# Side-chain preferences of a minibinder against a bacterial helix-turn-helix protein

The surface covered by the binder is built mostly from helices, with a short strand and loops from both ends of the chain at its margins. It presents aliphatic and aromatic side chains alongside several arginines. It belongs to a bacterial helix-turn-helix conjugative transposon-like domain-containing protein, and the sequence used here may represent a single domain.

Target sequence: MNRNKKSVALLPFPVIAAAAGGDTEAMCAVLKHYEGYIATLCTRTLKDDVGNTYSYVDEEMKNRLQVRLITRTLAFNVG

The starting design is a minibinder of 67 residues with two helices.

Starting sequence: NNLSPREIASFFSRIAVQLTEDALELVDEEEAELEAEGDEAGLAAAEAIRRVIQRIHKIFVAEVNAL

Modelled complex:
């Protein structure tokens, strides 16, 4: 029986290890991997005076979470 | 230094949980500003966002526990 993952492919271990070691291209891959998830966390919904709803991505929050992702990846100890 | 597929999946799930907790911290900061300004509508909107993020957090914590 197959477990249904979140439809997001996992990065290979060498990419994770390189990103944790500070490799810029590997870190970009990590950022891209989480880009959709971060955008989901940063999506805001507003109502206007008529009751229409709007969704938008809070870019400041998105930038701050991307920095947190970099920091947490650099702190990851692969061994 | 091999990580098993389970350990790799655990890394991604733990990062997702940490990012969700970071997002809640940022919402806490926004709520404090809105409360200080007396912006009741803004505060209600931030609380709605908090509930969405908390629901996502619960899903990922359960996913980590299932690994």
């Amino acid at each position: 029986m197959n477990r249904n993952k979140k439809s997001v492919a996992l990065l290979p271990f060498p990419v994770i290890a390189a990103a944790a070691g500070g490799d810029t291209e590997a870190m970009c891959a990590v950022l891209k991997h989480y880009e959709g998830y971060i955008a989901t966390l940063c999506t805001r919904t507003l109502k206007d005076d008529v009751g229409n709803t709007y969704s938008y991505v809070d870019e400041e929050m998105k930038n701050r979470l991307q920095v947190r992702l970099i920091t947490r990846t650099l702190a990851f100890n692969v061994g | 230094n091999n990580l098993s597929p389970r350990e790799i999946a655990s890394f991604f799930s733990r990062i997702a949980v940490q990012l969700t907790e970071d997002a809640l911290e940022l919402v806490d900061e926004e709520e404090a500003e809105l409360e200080a300004e007396g912006d009741e509508a803004g505060l209600a909107a931030a609380e709605a966002i908090r509930r969405v993020i908390q629901r996502i957090h619960k899903i990922f914590v359960a996913e980590v526990n299932a690994l």

All structures and binding outcomes described here are computed, and none comes from an experiment. Each step makes one or more swaps in the best binder so far, called the reference, and is compared with it. Swaps always refer to binder residues.

## 1. A16S

Adding A16S to the binder should make little difference to binding. The starting design has no reliable placement on the target, so the contacts of the original alanine in helix 1 cannot be described. In the variant, the serine lies against target Y37, with a backbone hydrogen bond between the two residues. These contacts bring no evident advantage, and the starting design remains the reference.

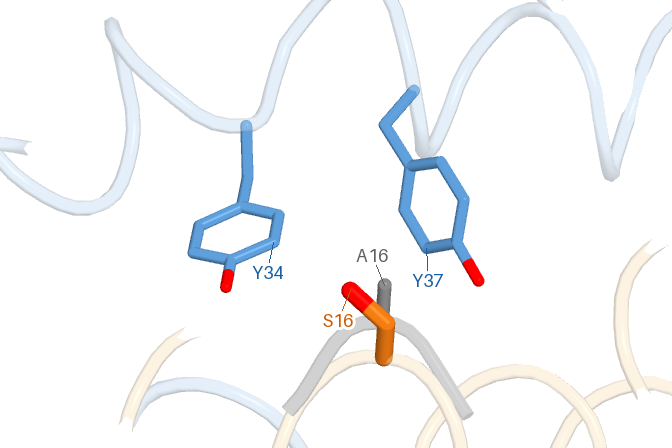
A16S beside target Y34 and Y37, with the old side chain in gray, the new one in orange and target residues in blue. Dashes in these pictures mark polar contacts in a single prediction; the discussion ignores those that don't recur across predictions.

## 2. I49H

For the I49H variant, the computed verdict is strongly beneficial. The histidine, in helix 2, forms a hydrogen bond to the backbone of target L41 and rests against target R44 and M61. The uncertain pose of the reference leaves no old contacts for comparison. Histidine does, however, combine a flat packing surface with a hydrogen-bond donor that the isoleucine side chain lacks, which plausibly helps to fix the helix in place. I49H is carried forward.

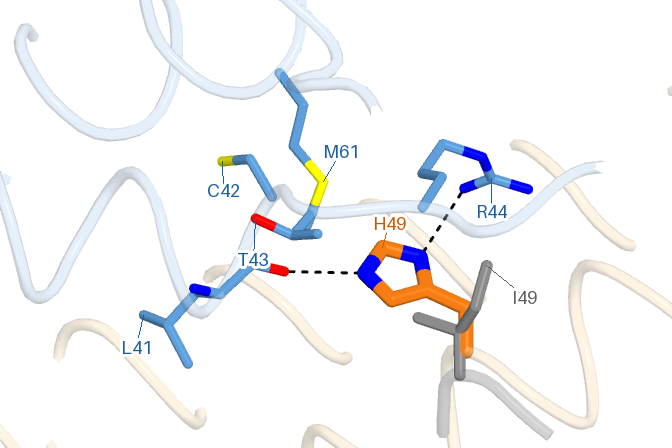
I49H with target L41, C42, T43, R44 and M61.

## 3. A16F/F60E

The model suggests that A16F/F60E leaves affinity about where it was. Binder F16 keeps the packing and backbone hydrogen bond that alanine makes with target Y37, and also reaches target Y34. In helix 2, E60 only grazes the Y37 ring against which the phenylalanine rests. Elsewhere, binder I8 loses target L10, binder F12 loses contacts with target H33 and Y34, and binder E30 approaches the similarly charged target D58. Gains and losses may offset one another, but the pair does not separate them. Neither swap is kept.

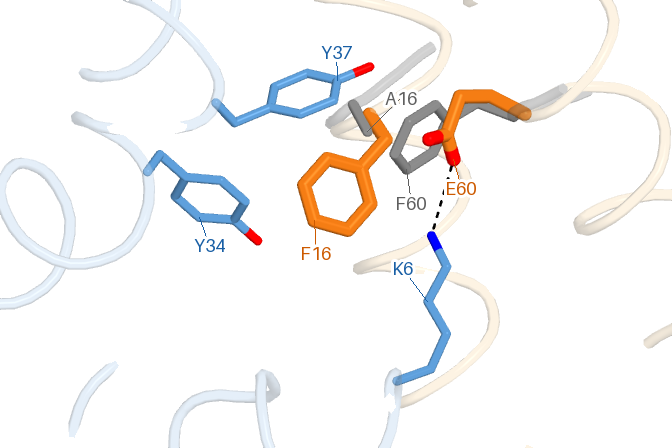
A16F/F60E with target K6, Y34 and Y37.

## 4. F60V

Introducing F60V should make binding tighter. Both the old and the new side chain sit against target Y37, and the only other change, binder E30 nearing target D58, is not an obviously favorable one. The contacts therefore do not explain the gain, although a compact nonpolar group may fit beside the tyrosine more easily than a second ring. The reference becomes I49H/F60V.

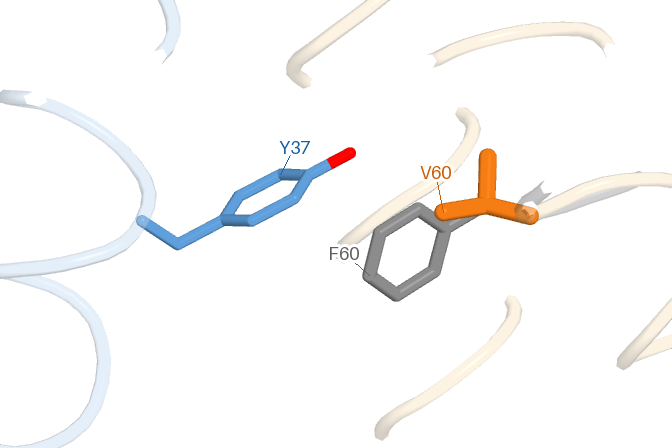
F60V next to target Y37.

## 5. H49E

The predicted verdict on H49E is detrimental. Glutamate stays against target R44 and forms a salt bridge with it, but gives up the hydrogen bond to the target L41 backbone and the packing with target C42 and M61. New contacts from binder L19, V27 and I53 do not compensate. A charged carboxylate cannot donate a hydrogen bond to a backbone carbonyl, and the result suggests that histidine's bond and fit are worth more here than a charge pair. H49 stays.

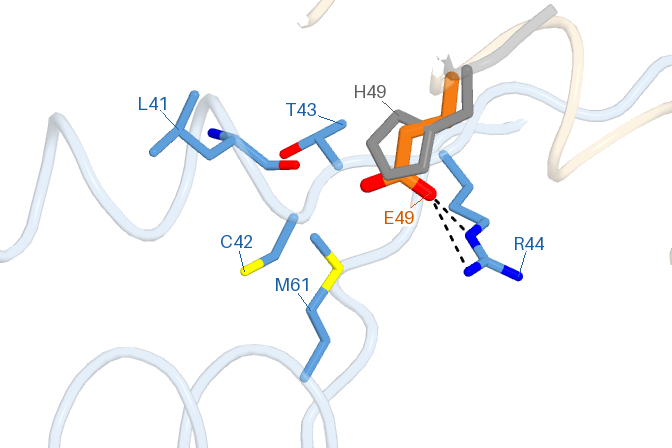
H49E with target L41, C42, T43, R44 and M61.

## 6. E63K

According to the model, E63K leaves affinity essentially unchanged. Position 63 lies late in helix 2, and neither side chain holds a persistent contact with the target in this comparison, which probably explains why a charge reversal is tolerated. The backbone hydrogen bond between binder A16 and target Y37 disappears without apparent cost. The swap is not retained.

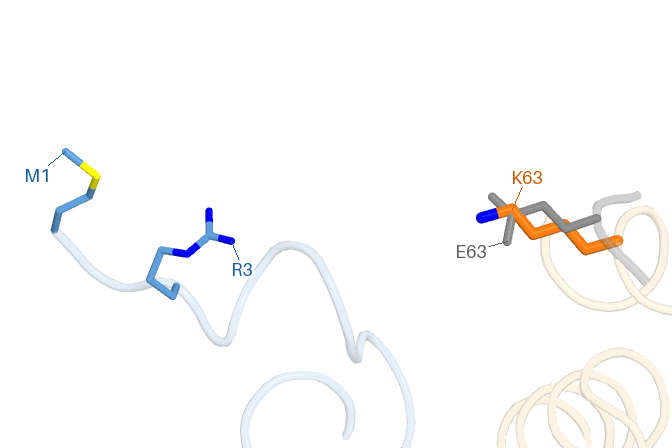
E63K with target M1 and R3.

## 7. A45R

With A45R in helix 2, binding should be much the same. Alanine makes only glancing contact with target R44, and arginine, despite its length, merely brushes target R44 and L46. The two positive charges presumably have room to avoid each other. Binder E30 also moves away from target D58, with no evident benefit. The reference keeps A45.

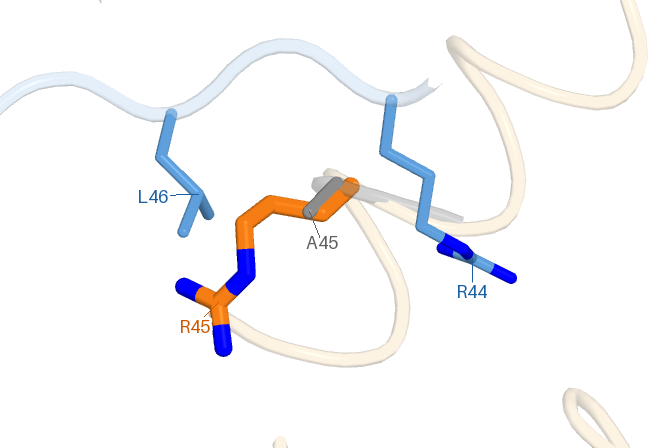
A45R near target R44 and L46.

## 8. H49I

The H49I variant, which restores the starting residue, is computed to be strongly detrimental. Isoleucine retains contact with target R44 but loses target C42, M61 and the hydrogen bond to the L41 backbone. This mirrors step 2, now with V60 present. Both replacements for histidine lose the backbone bond, and glutamate may suffer less because its salt bridge offers partial compensation. The reference is still I49H/F60V.

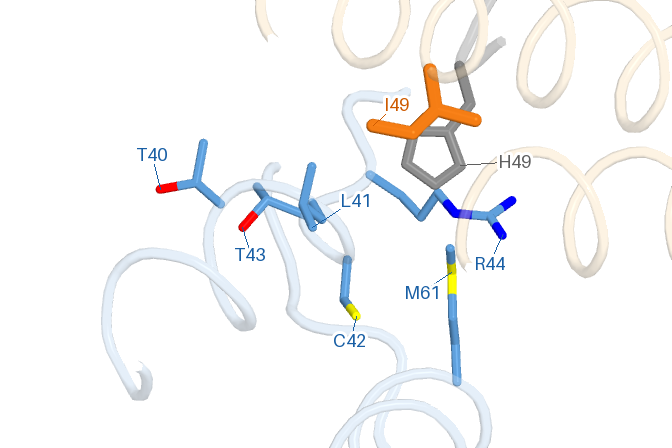
H49I with target residues T40 to R44 and M61.

## 9. V27A

The model indicates that V27A leaves affinity near its previous level. The valine in helix 1 is only just within reach of target M61, and alanine has no lasting target contact. Binder H49 loses its packing with target C42, while binder E30 draws away from target D58. Position 27 appears too peripheral for this shortening to matter, and the swap is set aside.

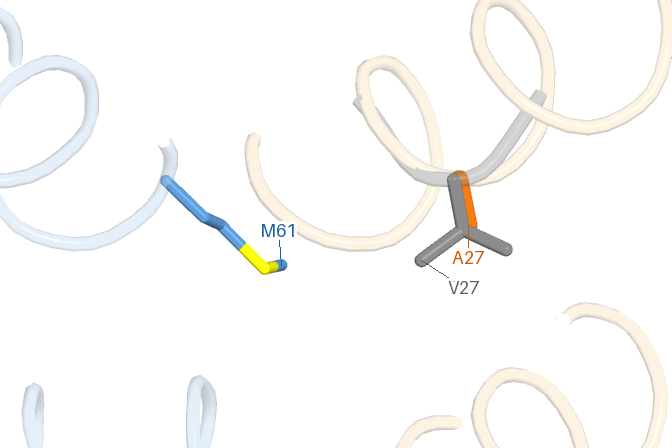
V27A near target M61.

## 10. F11R/A46V

Adding F11R/A46V should make binding much tighter. In helix 1, F11 lies against target I16 and F76. Arginine gives up I16, keeps F76 and adds a hydrogen bond to the backbone of target N77. Its aliphatic stem and polar tip seem suited to a loop that offers both an aromatic ring and backbone acceptors. In helix 2, alanine and valine at position 46 both only skim target R44.

Neighboring residues also adjust: binder A9 gains target L10, and binder F12 exchanges its contacts with target Y34 for packing with V30 and T73. The changes cluster around position 11, but neither swap is tested alone, so the gain belongs to the pair. Both join the reference.

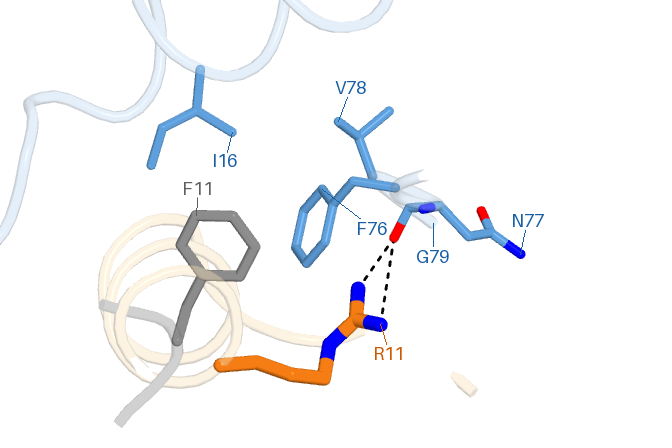
F11R with target I16, F76, N77, V78 and G79.

## 11. F12G

For F12G, the predicted effect is severely detrimental. This helix 1 phenylalanine occupies a largely nonpolar pocket formed by target L11, I16, V30, T73 and F76. Glycine has no side chain to fill it and makes only a backbone hydrogen bond with target Y34. Binder P5, I15 and T20 also lose their packing with target F13, R72 and L41, respectively, although binder L19 gains target Y34 and Y37. The emptied pocket is the likely cause, perhaps compounded by glycine's low helix propensity. F12 is retained.

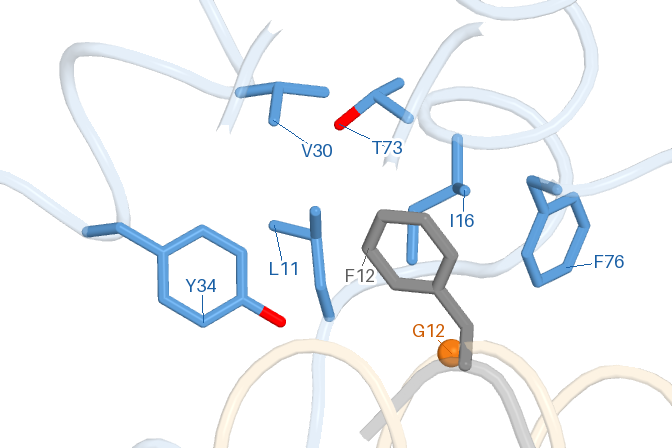
F12G among target L11, I16, V30, Y34, T73 and F76.

## 12. E25R/L26V

The model suggests that E25R/L26V, both in helix 1, leaves affinity roughly as before. The salt bridge from binder E25 to target R68 gives way to an arginine near the similarly charged target R72. At position 26, valine keeps target M61 but no longer reaches R64 or L65. Both changes look unfavorable, and the contacts do not fully account for the neutral result, though a new hydrogen bond from binder H49 to target R44 may help. The reference is unchanged.

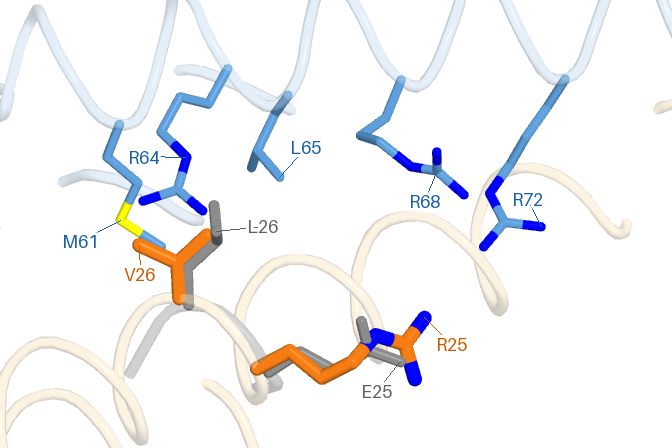
E25R/L26V with target M61, R64, L65, R68 and R72.

## 13. S13A/L26I

Placing S13A/L26I in helix 1 should make binding no different. Alanine, like serine, lightly touches target V8, L10 and Y34, and isoleucine preserves leucine's contacts with target M61, R64 and L65. Binder L19 gains target Y37, and binder H49 forms a hydrogen bond to target R44. The result is consistent with two conservative swaps, and neither is carried forward.

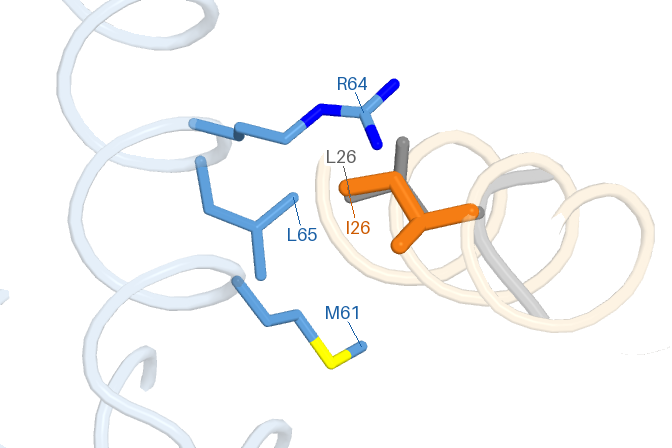
L26I against target M61, R64 and L65.

## 14. A16I

The computed verdict on A16I is inconsequential. Isoleucine still lies against target Y37 and reaches target S7, but the backbone hydrogen bond to Y37 is absent. Binder F12 trades target V30 for Y34. Together with serine in step 1 and the paired phenylalanine in step 3, this suggests that position 16 accepts varied side chains without rewarding them. Alanine stays.

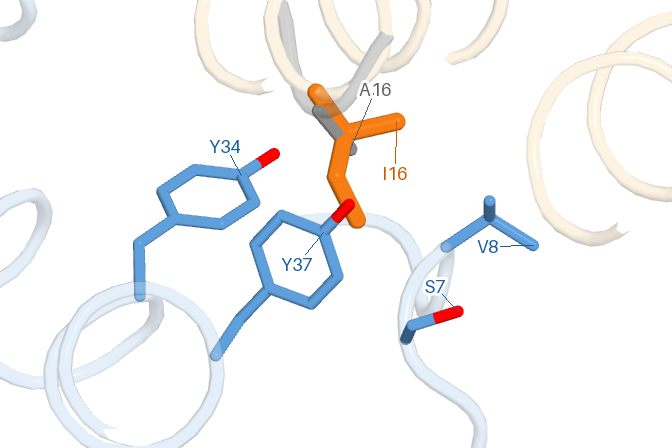
A16I with target S7, V8, Y34 and Y37.

## 15. R14E

In the model, R14E leaves affinity about level with that of the reference. Neither residue at this helix 1 position engages the target consistently, so the reversed charge probably faces solvent. Binder Q18 gains a hydrogen bond to target R72 and binder L19 meets target Y37, without a discernible advantage. The swap is not adopted.

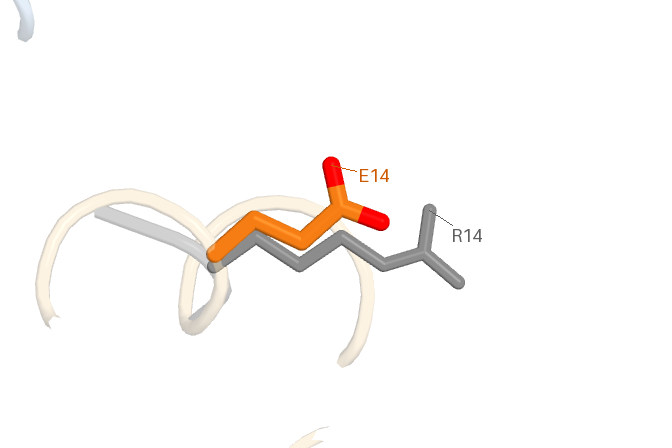
R14E, with no target residue close enough to be drawn.

## 16. I53M

Adding I53M should have little effect on binding. The isoleucine in helix 2 sits at the fringe of target L41 and M61, whereas the longer methionine settles against M61. Binder H49 gains a hydrogen bond to target R44, and binder A16 loses its backbone bond to target Y37. These small changes may balance out, and the reference keeps I53.

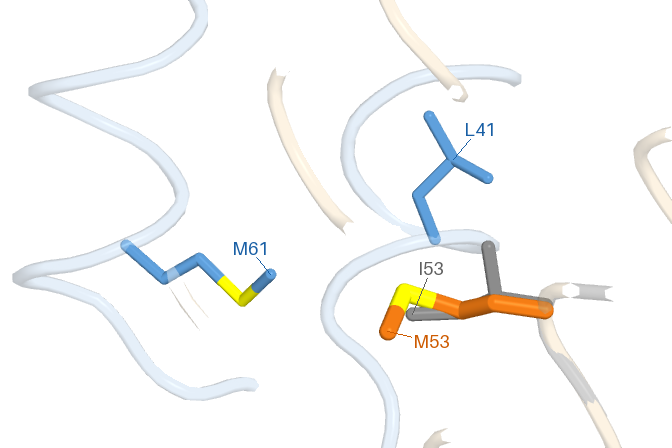
I53M with target L41 and M61.

## The resulting design and the preferences of the target

The best design of the series is F11R/A46V/I49H/F60V, which is predicted to bind far better than the start and has a confidently modelled interface.

Final sequence: NNLSPREIASRFSRIAVQLTEDALELVDEEEAELEAEGDEAGLAAVEAHRRVIQRIHKIVVAEVNAL

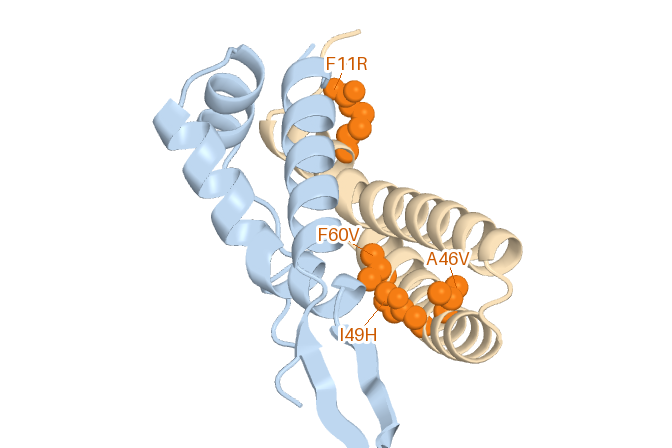
The whole final complex, with the target in pale blue, the binder in pale orange and the side chains that differ from the start as orange spheres.

The predictions most clearly favor two anchors on the binder: a large nonpolar side chain at position 12, here phenylalanine, to fill the pocket around target I16 and F76, and histidine at position 49 to bond with the target L41 backbone while packing against R44 and M61. They also favor valine over phenylalanine at position 60, beside target Y37, and the combination of V46 with R11, which reaches the backbone of target N77.

Helix 1 supplies most of the remaining interface. Binder L19, A23 and L26 cover nonpolar parts of the target helices, while binder D22, E25, E29 and E30 form salt bridges with the target arginines R44, R64, R68 and R72. Most of these positions are untested, and the E25 bridge can be lost in a paired swap without a predicted penalty.

The predictions argue against glycine at position 12 and against isoleucine or glutamate at position 49, even where glutamate gains a salt bridge. They are largely indifferent to the charge changes tried at binder positions 14, 45 and 63. Overall, they favor a filled pocket and hydrogen bonds to the target backbone over added bulk or charge at the edge of the interface.